The target was the medium/long-chain acyl-CoA thioesterase YigI from Pseudomonadota.

Target sequence: MSTNPLPTDPAALRAAFEAVIGRSPFTAWMGTSIEAIEPGQVTIRAPLRPEHRQHHGQAHGAVLAYMADTAVSWAAATVVGDVVTSEFKINLLAPARGQALSARGEVLRAGRRQAVVRADVWAHDGERREHVATCLATIAVLQAPVPA

Starting antibody Fv, numbered sequentially along each chain: VH: DVQLQESGPSLVKPSQTLSLTCSVTGDSSTSGDVSWIRKFPGNRLEYMGYVFGGGSKNYNPSLKSRISITRDTSKNQYYLDLNSVTTEDTATYYCANYYLYYWGQGTLVTVSA VL: DIVLTQSPATLSVTPGNSVSLSCRASQSIADLLHWYQQKSHESPRLLIKYADERVSGIPSRFRGRGRGTRFRLSINSVETEDFGMYFCQQDLGWPLTFGGGTKLEIK

The predicted pose of the binder on its target:
């Protein structure tokens, strides 16, 4: 039995996570916003800031990792509540060029103590996007379900 | 396609606040993000700043605390406020999407006594 | 700020001939250099992104090249609709900056 302290209505769910952004200085500083959210799935976006680029003008790998980790953690949180990342592996697929990034997290399986989640990250150049990273993660549930 | 249109006064007196509106049509999705750019007499372009999804902003340091870029997502409108203007702020003001692919037609604002 | 210096300031050409416009950056900007055209009474129009990638709908006579600090825009067989201002722009550094422009005019 999964206990989810968050609403399931998409509009209410969006409002809840927008409030989380407001309480997290790093997430807010990155310019993170929610493109789409529903139980088990989240798509986030952020501007690709010049100060986060490496010397060849591409997004730093750490920025891509941030996008992936946020996407997997938030996707899990929509179905299991409070979480922390236990582990994730990211594969960088292509140079991340453009002016914005997006990431989509999708829960593959949610259990009592952990969730398995994938994320994919894209770099956006106006009308074009390129798949630049993929991620598989194990997300730990911080609060066990209430005993029956 | 996205279409952008600037509106606001064409004449502003020194020390006043220049206020412009960018109205965006053709795409009301959550990706409607706006940049402001101005072109001075003599063809010099200056990137002023942007507002991005969730209200994230970044401003040209040359404008420091004089600039504010805001939005009303319910109206799909974006606002530029530039405080304490001088004749040096006389320029054609453009709004554009964040990626600078689509530009408005521009509006000339003259700062004069 | 990263300074972009465009040369020449004005370039006179007879239609049918070819030209090359220069943009020099004050520091390396990799390939994050973009070119815009602004004709009389029009807004800027993005032509080339990332030094050499034409935007959809831009004629193949426009070609960009360069990396680091030196960039060029070539126009093969200039047509009458090509006259106007050309600006380079960088987005490696903040703030985003534009070059001073090159005016392409009929000889």

Every structure and outcome here came from computational prediction, with nothing measured at the bench.

## Round 1: heavy N58E

Changing N to E at heavy position 58 was predicted to tighten binding. The asparagine had only grazed target R49, whereas the glutamate lay against it and formed a salt bridge. That pairing presumably outweighed the nearby negative charge of target E51 and the loss of heavy S56's contact with target G31. The variant became the parent sequence.

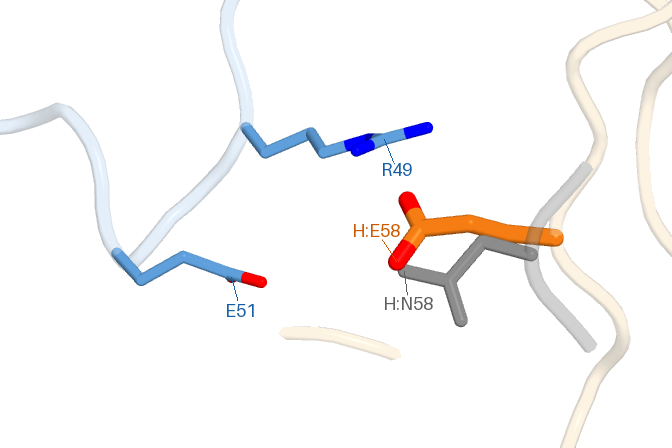
Heavy N58E beside target R49 and E51, with the old side chain gray, the new one orange and target residues blue. In every panel, a dashed line is a polar contact in that particular model; a bond that most other predictions lack is treated as absent in the text.

## Round 2: heavy Y50L

All told, Y to L at heavy position 50 gave far weaker predicted binding. The tyrosine had hydrogen-bonded to target R49, which a leucine side chain cannot do. The variant could not be placed reliably, so blaming that bond was only an inference.

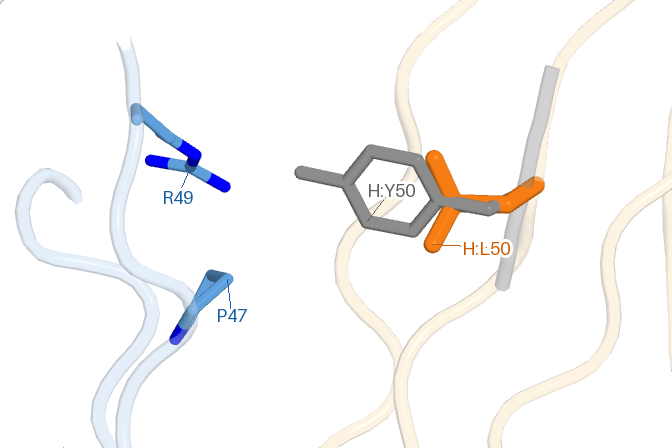
Heavy Y50L laid onto the parent's pose, with target P47 and R49.

## Round 3: heavy S31T

Given S to T at heavy position 31, the variant was expected to fall far short of the parent sequence. The serine had brushed target R45, and the threonine held no consistent contact. Elsewhere, heavy S56 and Y98 gained packing on target G31 and P47, respectively. The contacts did not explain so large a drop.

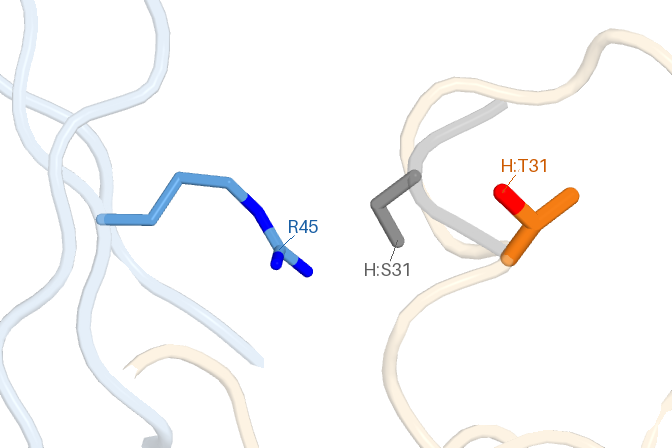
Heavy S31T with target R45.

## Round 4: heavy F52Y

Carrying F to Y at heavy position 52, the antibody was predicted to be a much weaker binder. The phenylalanine had rested against target R45, A46, P47 and A100, while the tyrosine variant had no dependable pose. This largely nonpolar patch may have required a close fit that even one added hydroxyl upset.

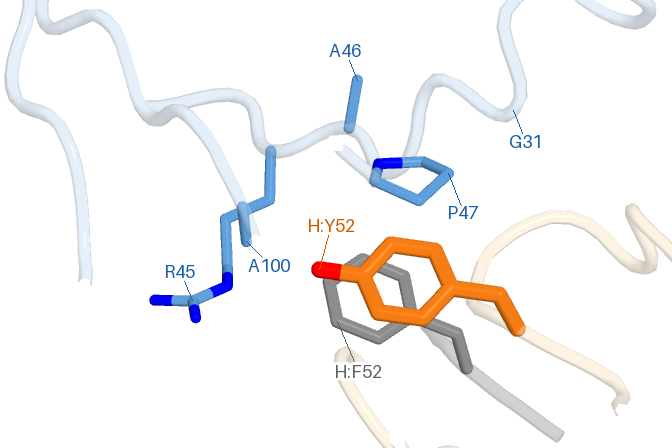
Heavy F52Y with target G31, R45, A46, P47 and A100.

## Round 5: heavy Y50H

On this prediction, Y to H at heavy position 50 made binding far weaker. No trustworthy arrangement of the complex emerged. Histidine is aromatic and can hydrogen-bond, but it is shorter than tyrosine. Together with the leucine result, this suggested that engaging target R49 took both the tyrosine's reach and its hydroxyl.

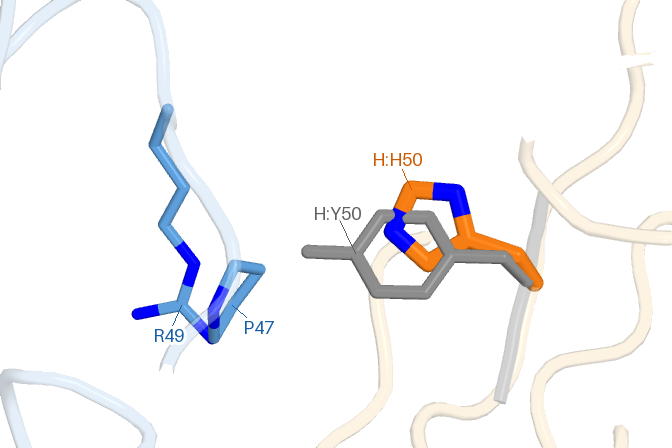
Heavy Y50H laid onto the parent's pose, with target P47 and R49.

## Round 6: heavy E58Y

The variant with E to Y at heavy position 58 was predicted to bind less tightly than the parent sequence. The salt bridge to target R49 disappeared, and the tyrosine found no stable partner. Hydrogen bonds from heavy Y50 to target R49 and from heavy Y98 to the target Q99 backbone also went. Gains elsewhere, including a backbone hydrogen bond between light D91 and target R53, apparently could not compensate, and the glutamate stayed.

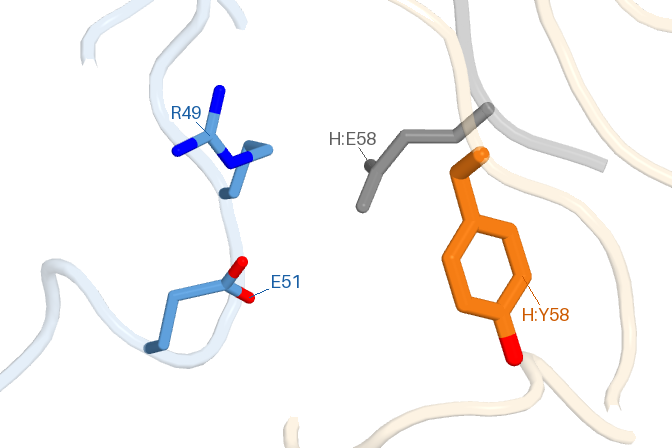
Heavy E58Y with target R49 and E51.

## Round 7: heavy G54A

Overall, G to A at heavy position 54 strengthened computed binding. Both residues only skimmed target S33. Heavy S56 regained its packing on target G31, while light Y50 lost a hydrogen bond to the target G98 backbone. Alanine may have steadied the CDR-H2 loop, but the contacts offered no clear explanation. The change was carried forward.

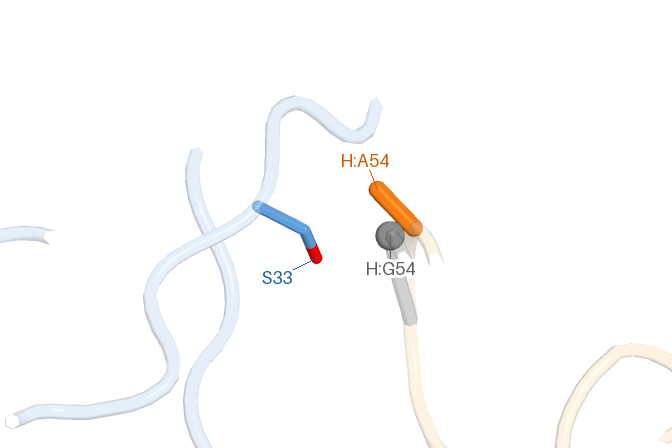
Heavy G54A with target S33.

## Round 8: light A30N

With A to N at light position 30, the variant was expected to roughly equal the parent sequence. The asparagine kept the alanine's packing on target H56 and added a hydrogen bond to its backbone, while light Y50 gained one to target D125. Such bonds may only have repaid the cost of displacing water. The alanine was retained.

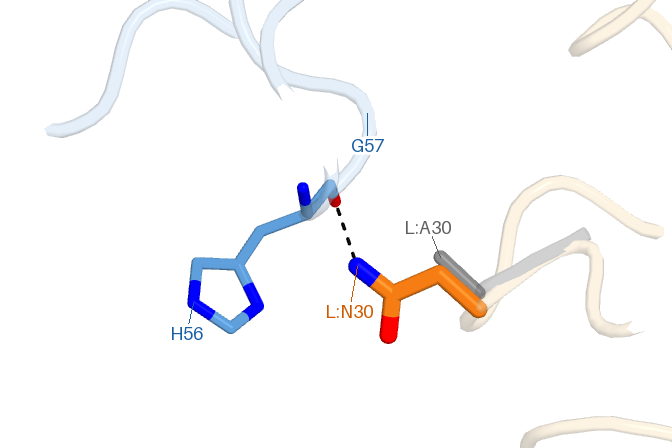
Light A30N with target H56 and G57.

## Round 9: heavy F52V

Carrying F to V at heavy position 52, the antibody was modelled as a far weaker binder. Its placement was uncertain. Valine is hydrophobic, but it was probably too short to cover target R45, A46, P47 and A100 as the flat ring had.

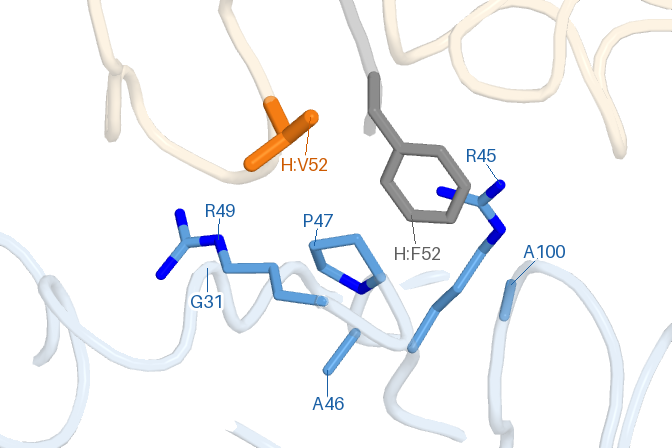
Heavy F52V with target G31, R45, A46, P47, R49 and A100.

## Round 10: light Y50W

In the prediction, Y to W at light position 50 made binding stronger. This CDR-L2 tyrosine had leaned on target R97 and D125. Tryptophan kept both contacts, spread onto target G98 and Q99, and hydrogen-bonded to D125, while light D91 gained a hydrogen bond to target Q99. The larger ring seemed to suit this surface by covering more of it while still offering a hydrogen-bond donor. The change joined the parent sequence.

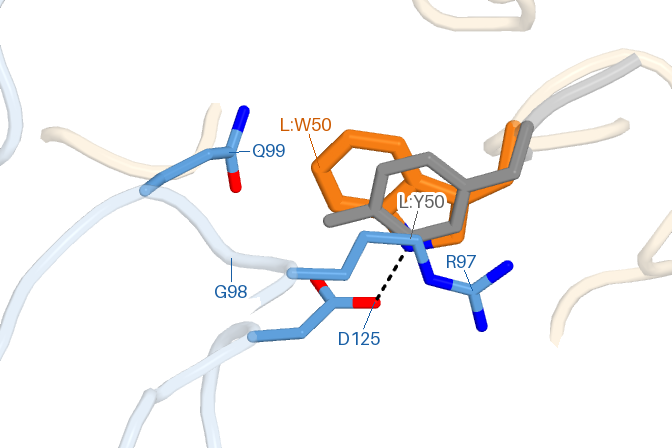
Light Y50W with target R97, G98, Q99 and D125.

## Round 11: heavy Y98K

The variant with Y to K at heavy position 98 was predicted to bind much less tightly. This CDR-H3 tyrosine had packed against target P47 and Q99 and hydrogen-bonded to the Q99 backbone. Lysine gave no reliable pose, plausibly because it removed a flat packing face and brought positive charge to an arginine-rich site.

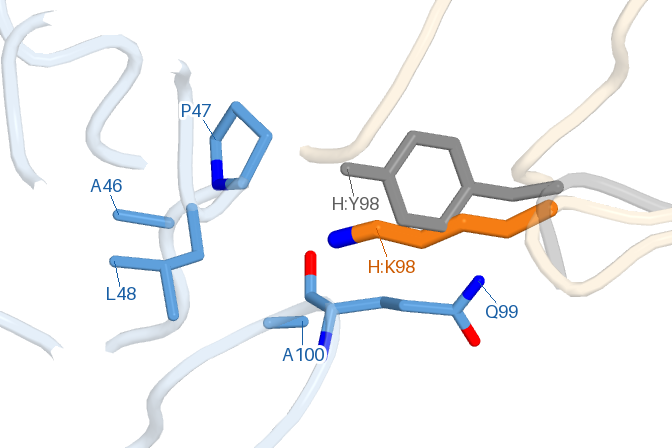
Heavy Y98K laid onto the parent's pose, with target A46, P47, L48, Q99 and A100.

## Round 12: light L92M

On balance, L to M at light position 92 left computed binding about the same. The leucine had made glancing contact with target P50, R53 and G57, and the methionine settled against target H55 and G57. The cost of ordering a more flexible side chain may have cancelled that gain. The change was not kept.

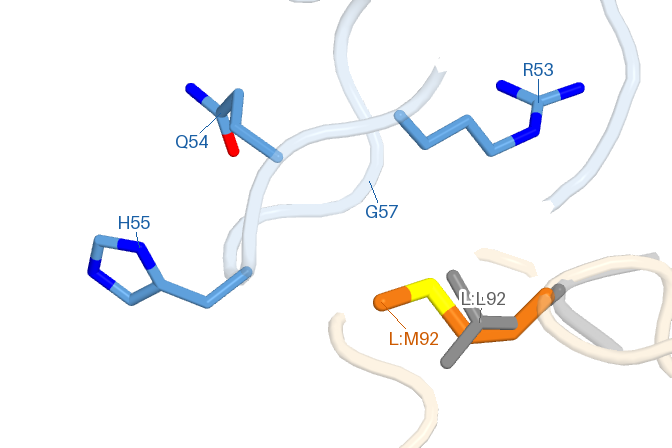
Light L92M with target R53, Q54, H55 and G57.

## Round 13: heavy F52S

Given F to S at heavy position 52, binding was expected to fall far below that of the parent sequence. The complex could not be modelled with confidence, and a small polar side chain offered little to replace the ring against target P47 and its neighbours. With tyrosine and valine also faring badly, the patch appeared to need both phenylalanine's shape and its nonpolar edge.

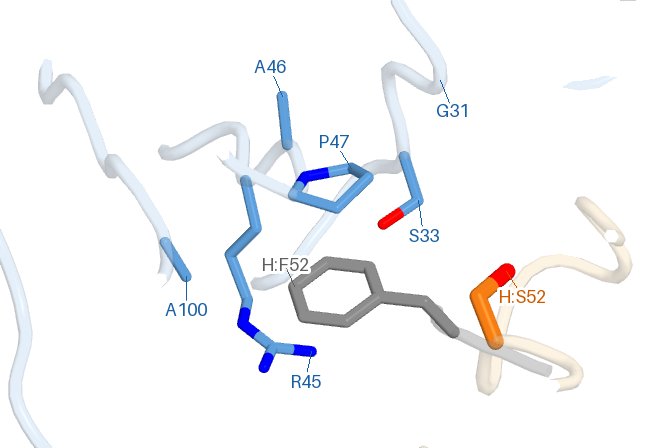
Heavy F52S laid onto the parent's pose, with target G31, S33, R45, A46, P47 and A100.

## Round 14: light L32D

Carrying L to D at light position 32, the antibody was predicted to be a weaker binder. The leucine had nestled against target R53 and G57. Aspartate traded that for a salt bridge with R53, while light K49 and W50 lost packing on target D125 and Q99, respectively. The charge pair was apparently worth less than the packing it cost.

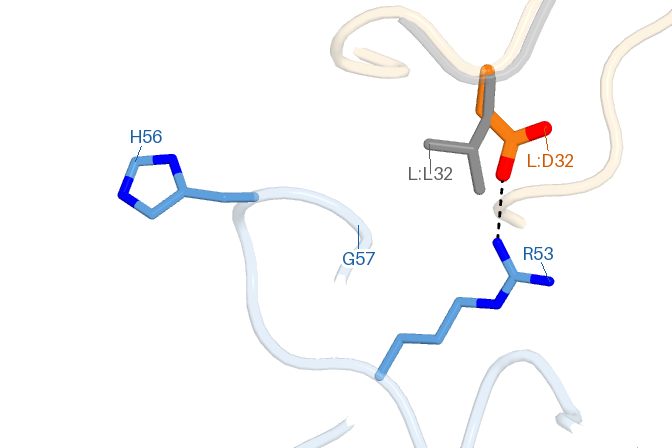
Light L32D with target R53, H56 and G57.

## Round 15: heavy D33Y

As modelled, D to Y at heavy position 33 made binding far weaker. The aspartate had formed a salt bridge with target R45, and the variant found no convincing pose. The lost charge, the added bulk or both could have been responsible.

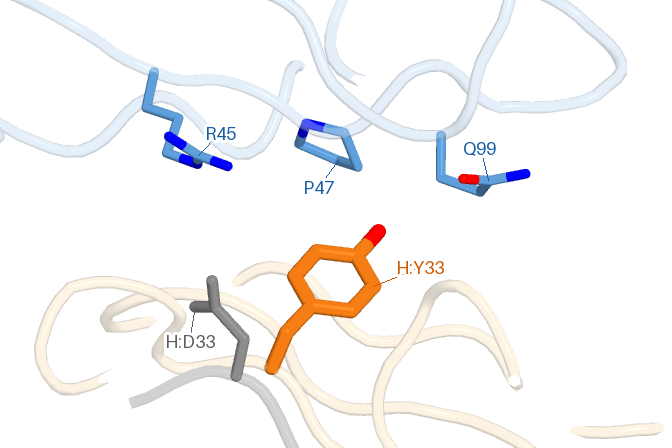
Heavy D33Y with target R45, P47 and Q99.

## Round 16: light G93W

The variant with G to W at light position 93 was expected to bind far less tightly than the parent sequence. Like the glycine, the tryptophan scarcely reached target P50, and neighbouring light W94 lost its packing there. The bulky residue may have distorted CDR-L3.

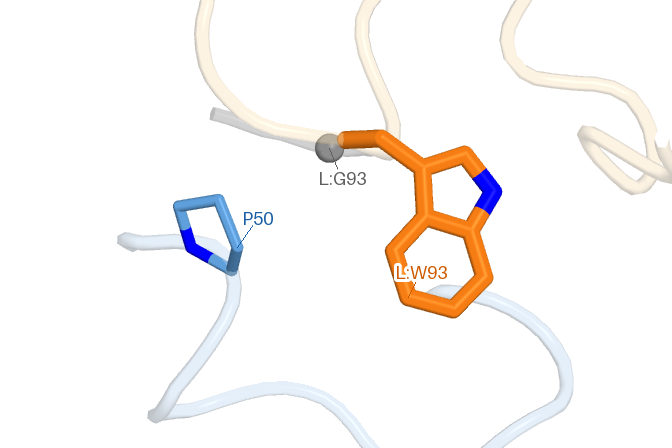
Light G93W with target P50.

## The final design and what the target wants

The best design carried N to E at heavy position 58, G to A at heavy position 54 and Y to W at light position 50. Its interface was confidently modelled, and it was predicted to bind far better than the starting antibody.

Final sequence: VH: DVQLQESGPSLVKPSQTLSLTCSVTGDSSTSGDVSWIRKFPGNRLEYMGYVFGAGSKEYNPSLKSRISITRDTSKNQYYLDLNSVTTEDTATYYCANYYLYYWGQGTLVTVSA VL: DIVLTQSPATLSVTPGNSVSLSCRASQSIADLLHWYQQKSHESPRLLIKWADERVSGIPSRFRGRGRGTRFRLSINSVETEDFGMYFCQQDLGWPLTFGGGTKLEIK

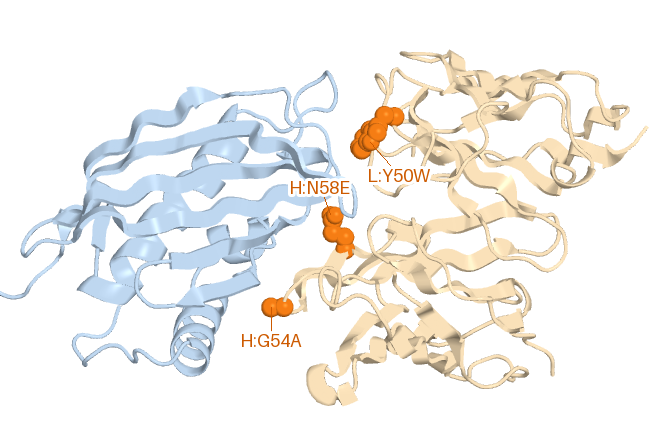
The whole final complex, with the target pale blue, the binder pale orange and side chains that differ from the start as orange spheres.

The predictions favored acidic side chains at heavy positions 33 and 58, facing target R45 and R49. They also favored particular aromatics: phenylalanine at heavy 52 on the patch around target P47, tyrosines at heavy 50 and 98 for target R49 and Q99, and tryptophan at light 50 across target R97 to Q99 and D125. Alanine was preferred to glycine at heavy 54, while light 30 and 92 each tolerated a change without benefit.

The predictions argued against shrinking or adding polarity to those heavy-chain rings, trading light L32's packing for a salt bridge, putting bulk at light 93 and, for unclear reasons, placing threonine at heavy 31.